The target was a transcriptional regulator from Microbacteriaceae, a protein of the class that binds DNA and controls the reading of genes; the sequence used may be one domain of it. The binder was a minibinder of 74 residues. No laboratory measurement entered this work: the structures, the contacts and the effects on binding were all computed.

Target sequence: MNEIVDTAVDAASAAASADLVARCQIVRTLDIVGEKWSLLIVRDAFRGRTRFSEFRDSLGAPSDILSNRLAKLVDAGVLEKRGYRDPGSRERFSYHLTESGQGLSIVLGALVQWGDTYNPYAGGASSRVVDAASGEPARLEFVRPDGAVVQPDAVAIVPGPAARTAW

Starting design: MYRILKIEPQDFDDDDGDLYAFRLEYEDDDGDIDEYYKAISVPADSDDDEEDLDRARDRLRRAFREFVRRRRRR

Co-folded model of the target and the binder:
Amino acid sequence: MNEIVDTAVDAASAAASADLVARCQIVRTLDIVGEKWSLLIVRDAFRGRTRFSEFRDSLGAPSDILSNRLAKLVDAGVLEKRGYRDPGSRERFSYHLTESGQGLSIVLGALVQWGDTYNPYAGGASSRVVDAASGEPARLEFVRPDGAVVQPDAVAIVPGPAARTAW
Amino acid sequence: MYRILKIEPQDFDDDDGDLYAFRLEYEDDDGDIDEYYKAISVPADSDDDEEDLDRARDRLRRAFREFVRRRRRR
């Protein structure tokens, strides 16, 4: 009896794993930014880094891996390459956030906000999210169309119109 | 034998200006298509950008042959 149930659970778990990648926006986003270094490149781009050597020096990533991550971010439209040539030099490229890449500020802010709350440094926040024009603190909240704030423990994620399966 | 399908140079900014990054698309012995990424540094001794790129490609092809040899030892 237990042997049959355990086997069914193992098969269902394997099938559920395959189904989890079938239609999931989190998986789709992680395909772009979920590999090591990818979001840190985006962070450094927000900090004004544009050149391969700047990313390499800041992150310490091996050059082959860094090249791969930059290429994938460009292919996905998060970064765009711009050519430039100093007099007497070969053409080089710089990397710049696109509109899509600028939208990842929300993701970086969420990582900072969660980490500060649940995995804080002993000395306090290592960085702050602010409105650049005023210097005032900014935070992420779930807000209903009527303007009411929804607390994290009251948030639910439910199937949308593009869902292939009910979950 | 692995078959190279495409080599795309992806020139990248470097302080000394000699780093060439490549995306190499290949077909393996089973017919599967995959990618190999390699950054190659060559000296900026030439006034001819095409000669420097050709040298970088030659180094890339050698690196790819070694990559193939390592995968085949299984």

The site on the target combined several kinds of surface. Its helices supplied F52, S53, R56, D57, S63, D64, S67, N68, A71 and D75, its strands K81, Y84, R92, F93 and Y95, and its loops R51, S89 and R90. Arginines and a lysine thus lay close to exposed aromatic rings, with a smaller acidic and polar patch around D64 and D75. The starting design, rich in aspartate, had no confidently predicted pose on this surface. Each design below was compared with the incumbent, the best design up to that point.

### F12V, A21L and Y37F

Three mutations were made together, one in each strand of the binder: F12V in strand 1, A21L in strand 2 and Y37F in strand 3. With no reliable starting pose, the old residues could not be assigned any contacts. The new design was far more likely to bind, by the model, and became the incumbent. In its pose, V12 lay against target R90 and R92, L21 against F52 and S67, and F37 against S67, N68 and A71. All three new side chains were nonpolar, which probably suited these packed positions, but the contributions could not be separated.

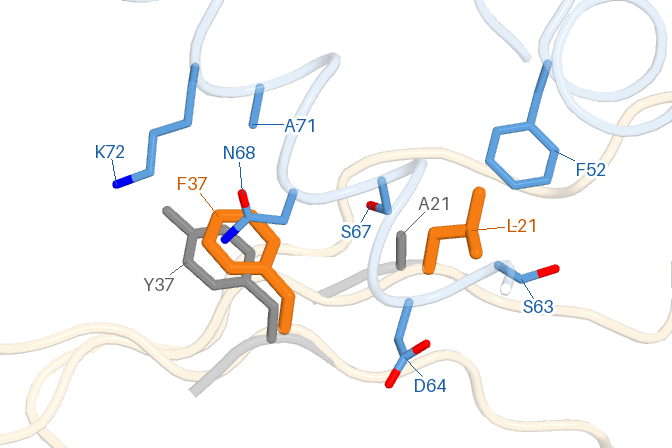
Close-up of Y37F and A21L, with the old side chains in gray, the new ones in orange and target residues F52, S63, D64, S67, N68, A71 and K72 in blue. Each close-up shows one of several predicted models, with close polar atoms joined by dashes; only those that persist from model to model count as bonds in the text.

### E35G

E35, in strand 3 of the binder, made only slight contact with target K72. The mutation E35G removed its side chain. The result was a far poorer predicted binder, and the incumbent stayed. No dependable pose remained for G35. Loss of a negative charge near a lysine may have contributed, though so slight a contact hardly accounts for so large a drop.

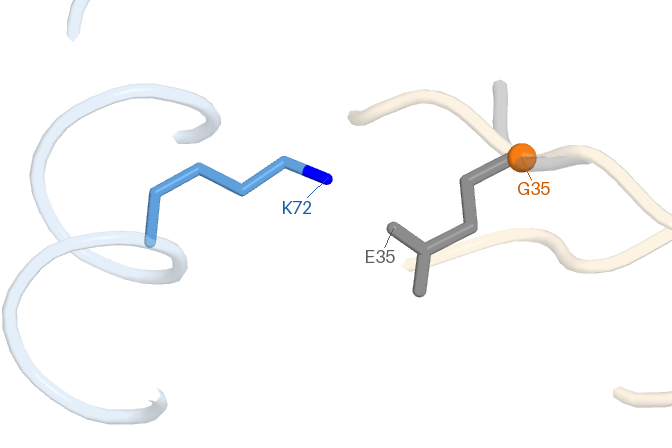
Close-up of E35G, with the variant laid onto the earlier design's pose, near target K72.

### E35H

The same glutamate, with its marginal contact to K72, was next replaced by histidine. Predicted binding was greatly reduced, so the incumbent was kept. H35 could not be placed with confidence either. Histidine is larger than glycine but, like it, lacks glutamate's negative charge, which is consistent with a role for that charge without proving one.

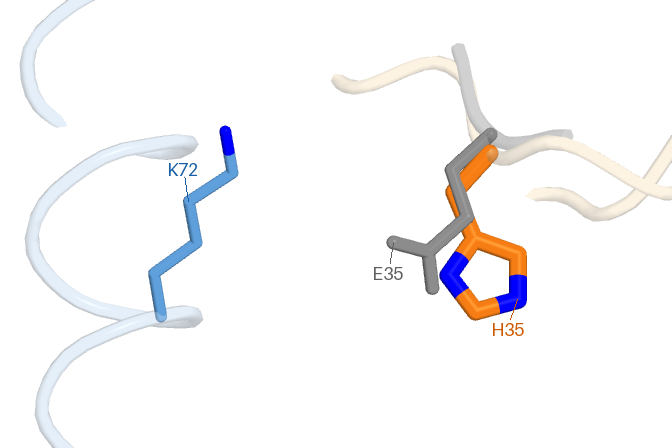
Close-up of E35H, near target K72.

### D11I

D11, in strand 1, used its side chain to hydrogen-bond to the backbone of target F93, packed against F93 and also hydrogen-bonded to Y95. The mutation D11I put a nonpolar side chain there. Predicted binding was essentially unchanged, and the incumbent was retained. I11 packed against R90 and kept a backbone-to-backbone hydrogen bond with F93. Nearby, Q10 now packed on F93 and hydrogen-bonded to K81 and Y95, while D13 lost its contacts with F52 and R56. These gains and losses may have offset one another.

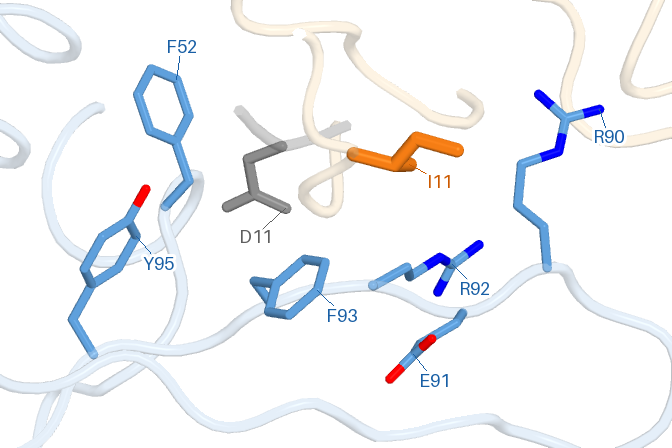
Close-up of D11I, with target residues F52, R90, E91, R92, F93 and Y95.

### D13Q

D13 sat in the loop after strand 1. It packed against target F52, formed a salt bridge with R56 and hydrogen-bonded to R92 through its backbone. The mutation D13Q kept a polar side chain but removed the charge. This design came out far behind in the prediction and was not carried forward. Q13 still packed on F52, but the salt bridge was gone, as were the contacts of neighboring D14 with R51 and S53. New contacts from K38 and A39 to D64 did not make up for this. The missing charge opposite R56 was a possible cause, but the changes at D14 could have mattered as much.

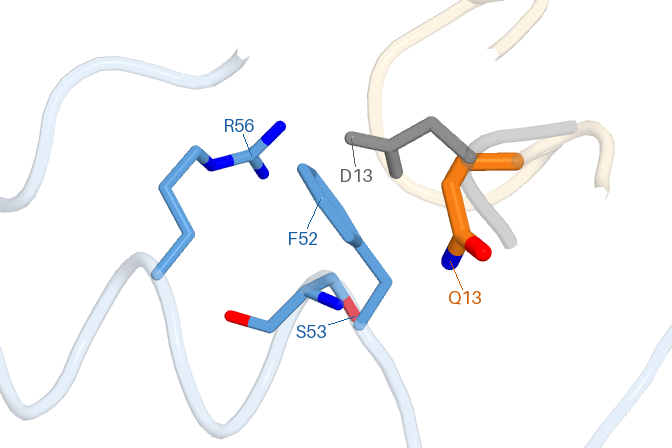
Close-up of D13Q, with target residues F52, S53 and R56.

### D49E

D49, in helix 1 of the binder, only grazed target R85 and R90. The mutation D49E lengthened the side chain by one carbon and kept its charge. By the score, the design was far inferior to the incumbent, which remained in place. E49 itself gained packing and a salt bridge with R90, but the whole pose shifted: Q10 lost its backbone hydrogen bond to K81, and D11 lost its contacts with F93. The likeliest reading is that a better local charge pairing cost more at strand 1 than it returned.

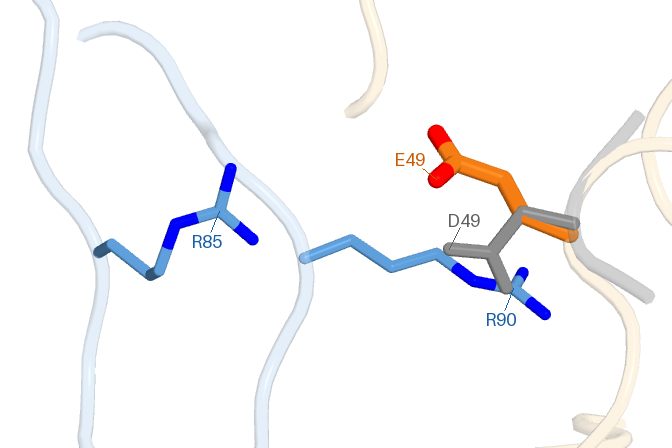
Close-up of D49E, with target residues R85 and R90.

### E35V

Position 35, where glutamate brushed K72, was now given valine, a nonpolar residue that is usually at home in strands. The design was far less likely to bind, by the model, and was set aside. V35 had no lasting contact with the target, and the salt bridge between binder R23 and target D75 disappeared. Valine, too, lacks the negative charge, so the inference drawn from glycine and histidine still held, with the same reservation about the weak original contact.

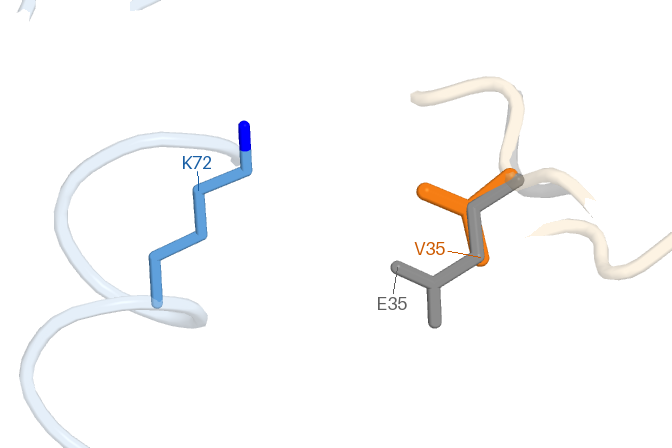
Close-up of E35V, near target K72.

### Q10N, G17H and Y20F

This design combined Q10N in strand 1, G17H in the following loop and Y20F in strand 2. Q10 had hydrogen-bonded to target K81 through its backbone, G17 had touched R92 only lightly, and Y20 had packed against R90. Together the mutations gave a much poorer predicted binder, and the incumbent stood. N10 made only faint contact with F93 and Y95, H17 settled on nothing, and F20 still packed on R90. D14 lost contacts with R51 and S53, despite a new salt bridge between D18 and R90. The weakened loop contacts may have been part of the reason, but no single mutation could be blamed.

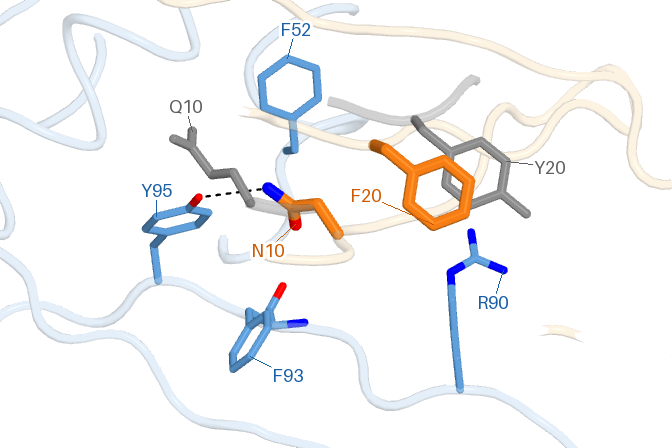
Close-up of Q10N and Y20F, with the old binder laid onto the new pose, and target residues F52, R90, F93 and Y95.

### Q10L, E35R and F37S

Here Q10L, E35R and F37S were made at once. Q10 had its backbone hydrogen bond to target K81, E35 its slight contact with K72, and F37 its packing against S67, N68 and A71. Predicted binding was reduced by a wide margin, leaving the incumbent as it was. None of the three new residues had a trustworthy pose. Serine is too small and polar to replace phenylalanine's packing, and arginine would place like charge near K72; either could have contributed, but the design did not separate them.

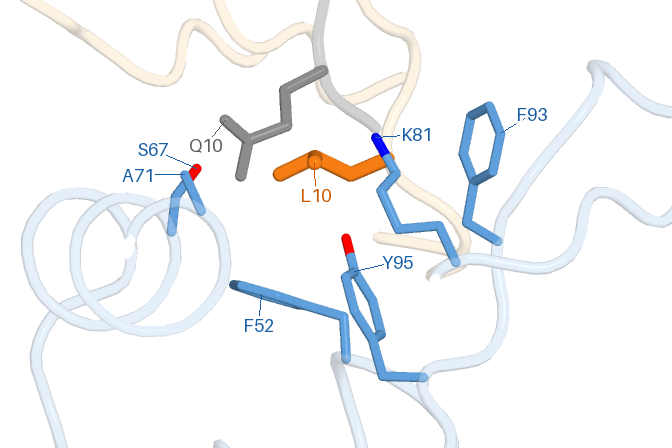
Close-up of Q10L, with the variant laid onto the earlier design's pose, and target residues F52, S67, A71, K81, F93 and Y95.

### D13A, D49E and R57L

D13A removed the loop side chain that had packed on target F52 and paired with R56; D49E again lengthened the helix residue near R85 and R90; and R57L changed a helix residue that had no steady contact with the target. The combination was far inferior by the score, and the incumbent was kept. A13 held no steady contact, E49 formed a salt bridge with R90, and L57 remained clear of the target. D11 lost its hydrogen bond to Y95, and D14 lost contacts with R51 and S53. The loss of contacts in and around the loop probably outweighed the gain at R90, though the blame could not be divided.

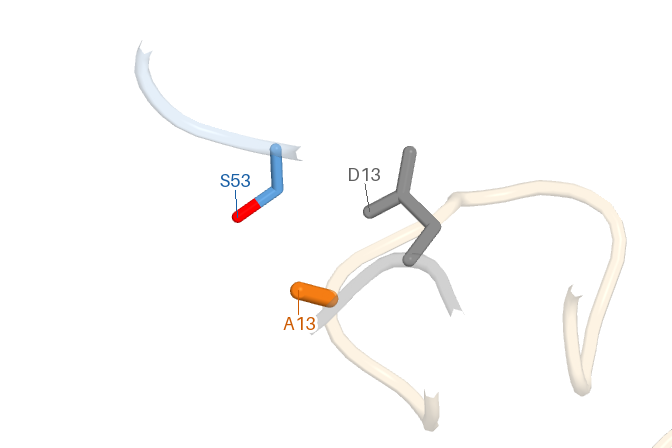
Close-up of D13A, with the old binder laid onto the new pose, and target residue S53.

### D14T, Y20R and K38E

D14 had packed against target R51 and S53, with hydrogen bonds to S53 and to the backbones of F52 and S53. Y20 had packed on R90, and K38 had lain loosely near D64. The mutations D14T, Y20R and K38E changed all three. The design fell far behind in the prediction and was dropped. No new residue could be placed reliably. Each mutation altered charge unfavorably for its surroundings: a negative charge was lost near R51, a positive one added near R90, and a negative one added near D64. That offers a plausible joint explanation, not a separate verdict on each.

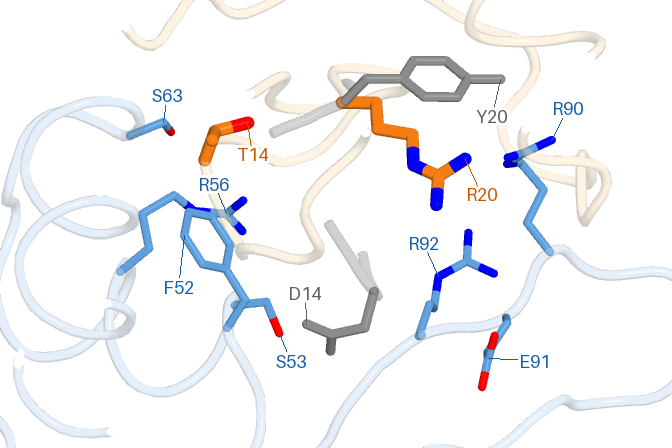
Close-up of D14T and Y20R, with the variant laid onto the earlier design's pose, and target residues F52, S53, R56, S63, R90, E91 and R92.

### P9L

P9, in strand 1, had no steady contact with the target. The mutation P9L replaced it with leucine. This design came out ahead in the prediction and took over as the incumbent. L9 did not touch the target either, so any benefit was indirect. D14 gained a salt bridge with R51 while losing its packing on S53. Unlike proline, leucine has a backbone NH available for hydrogen bonding, and so may have suited the strand better.

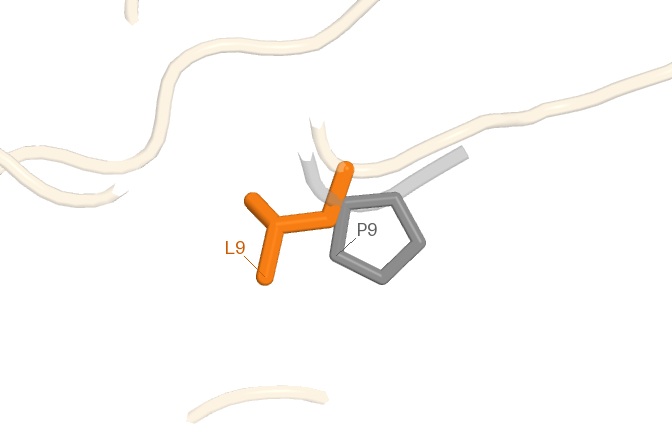
Close-up of P9L, where no target residue is close enough to be drawn.

### D49E, D58R and R72A

In the new incumbent, D49 packed against target R90 and formed a salt bridge with it, while D58 and R72, also in helix 1, had no steady contact. D49E, D58R and R72A were introduced together. By the score, the design was neither clearly superior nor clearly inferior, and the incumbent remained. E49 kept its packing and salt bridge with R90 and added one with R85; R58 and A72 stayed clear of the target. Preserved negative charge at position 49 probably helped to keep the result level.

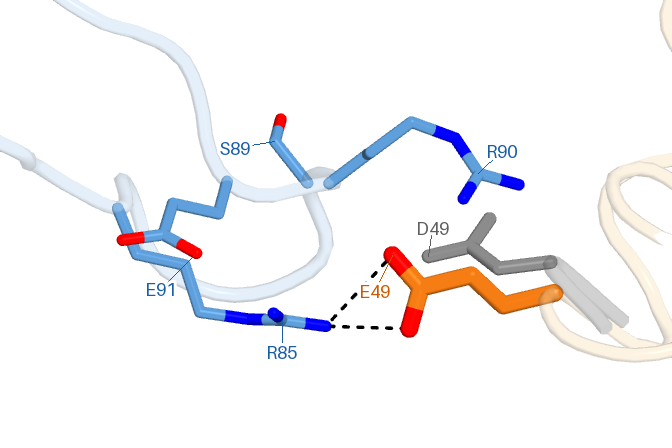
Close-up of D49E, with target residues R85, S89, R90 and E91.

### L21E

L21, in strand 2, packed on target F52 and S67. The mutation L21E exchanged its nonpolar side chain for a charged one. The design was a far poorer predicted binder, and the incumbent was unchanged. E21 still lay against F52 and S67, and new contacts appeared from V12 to R92 and from K38 and A39 to D64, while D11 lost its hydrogen bond to Y95. The probable reason is that a charged group was poorly suited to packing beside an aromatic ring, even with the contact nominally kept.

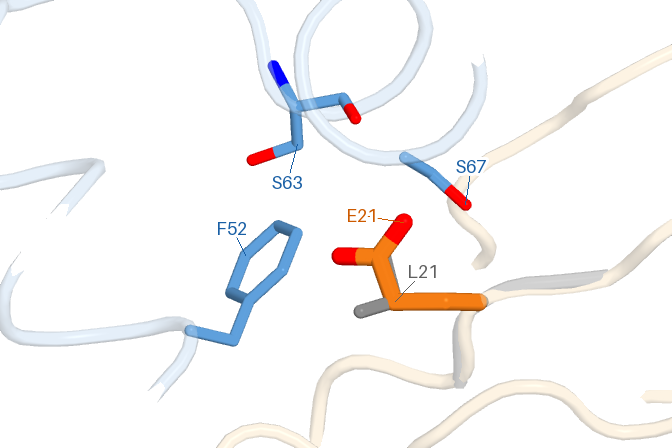
Close-up of L21E, with target residues F52, S63 and S67.

### D49E in the newer incumbent

D49E was now tested alone in the background carrying L9, where D49 packed on target R90 and paired with it. Predicted binding was about the same, and the incumbent was kept. E49 still packed on R90, but its salt bridge moved to R85, and D15 no longer packed on S53. With two arginines nearby, either acidic side chain could probably find a partner.

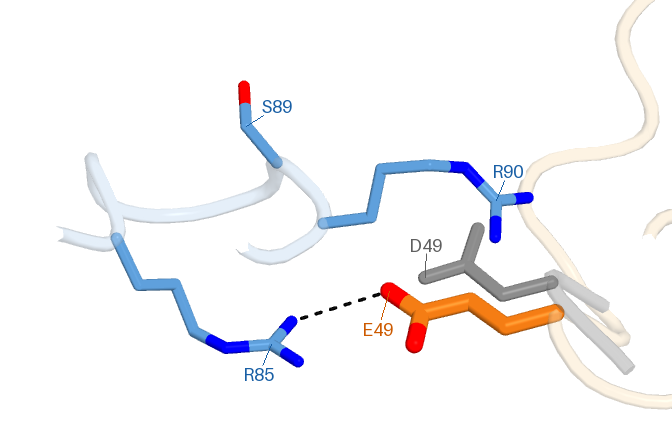
Close-up of D49E, with target residues R85, S89 and R90.

### D13A

D13 still packed against target F52 and paired with R56 in this incumbent. The mutation D13A, now made alone, removed the charge. The model saw no real difference in the likelihood of binding, and the incumbent stayed. A13 kept its packing on F52. D14 lost its salt bridge with R51 and its hydrogen bond to S53, while V12 gained a backbone hydrogen bond to R92, and K38 and A39 formed new contacts with D64. These gains may have compensated for the lost charge pairing.

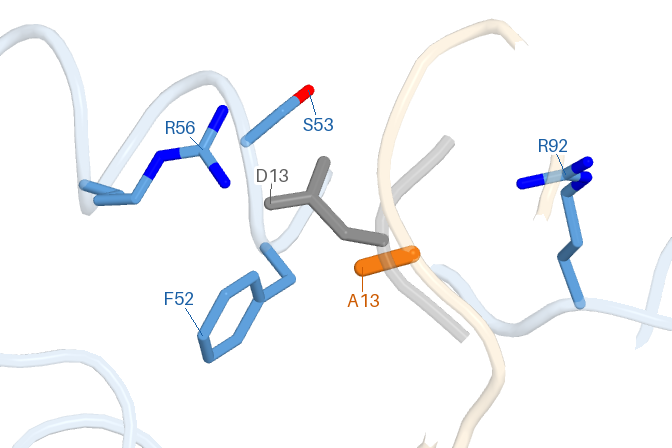
Close-up of D13A, with target residues F52, S53, R56 and R92.

### D13A, D49E and D54E

The last design joined D13A and D49E with D54E, a helix 1 mutation at a residue without steady target contact. D13 had its packing on target F52 and its salt bridge with R56, and D49 its packing and salt bridge with R90. Predicted binding was again about level, so the incumbent was not replaced. A13 packed on F52, E49 packed on R90 and hydrogen-bonded to its backbone, and E54 touched nothing steadily. D14 exchanged its salt bridge with R51 for one with R92, and D18 also paired with R92. Nearby aspartates probably took over part of the charge pairing.

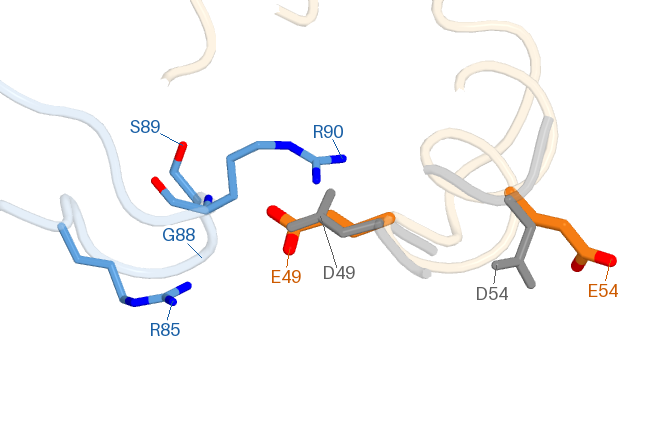
Close-up of D49E and D54E, with target residues R85, G88, S89 and R90.

### The final design

The best design overall was the incumbent carrying F12V, A21L, Y37F and P9L. It was a far better predicted binder than the starting design, and its interface was predicted with confidence.

Final design: MYRILKIELQDVDDDDGDLYLFRLEYEDDDGDIDEYFKAISVPADSDDDEEDLDRARDRLRRAFREFVRRRRRR

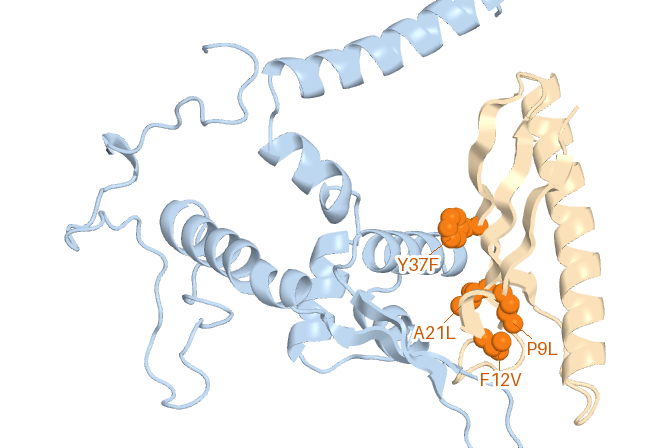
The whole final complex, with the target in pale blue, the binder in pale orange and the side chains that differ from the start shown as orange spheres.

### What this target wants from a binder

The predictions favored a nonpolar core ringed by acidic side chains. At position 21, leucine against target F52 and S67 was the clearest case, since glutamate alone brought a large predicted loss. Phenylalanine at 37, against S67, N68 and A71, and valine at 12, against R90 and R92, fitted the same pattern, although neither was tested alone.

Around this core, the target's arginines called for negative charge. D13, D14 and D15 faced R51, S53 and R56, while D49 and D52 faced R90. Individual positions differed in tolerance. Either aspartate or glutamate served at 49 once L9 was present, whereas the same change was costly before. Alanine at 13 was likewise tolerated with L9, so that charge was not indispensable; glutamine had been costly in the earlier background. D14 was changed only alongside other residues, so its importance rests mainly on its contacts.

Glutamate at 35 was best left alone: glycine, histidine and valine each brought a large predicted loss, for reasons its slight contact with K72 did not fully explain. At strand 1, D11 could become isoleucine without a predicted penalty. Changes to Q10 and Y20 accompanied large losses, but only in combinations, so caution there is advisable rather than proven. P9L showed that a residue away from the target could still matter.

The predictions therefore advise against placing charge in the packed center at 21, replacing E35, or judging a mutation by one new salt bridge, since a gain at R90 could coincide with larger losses elsewhere.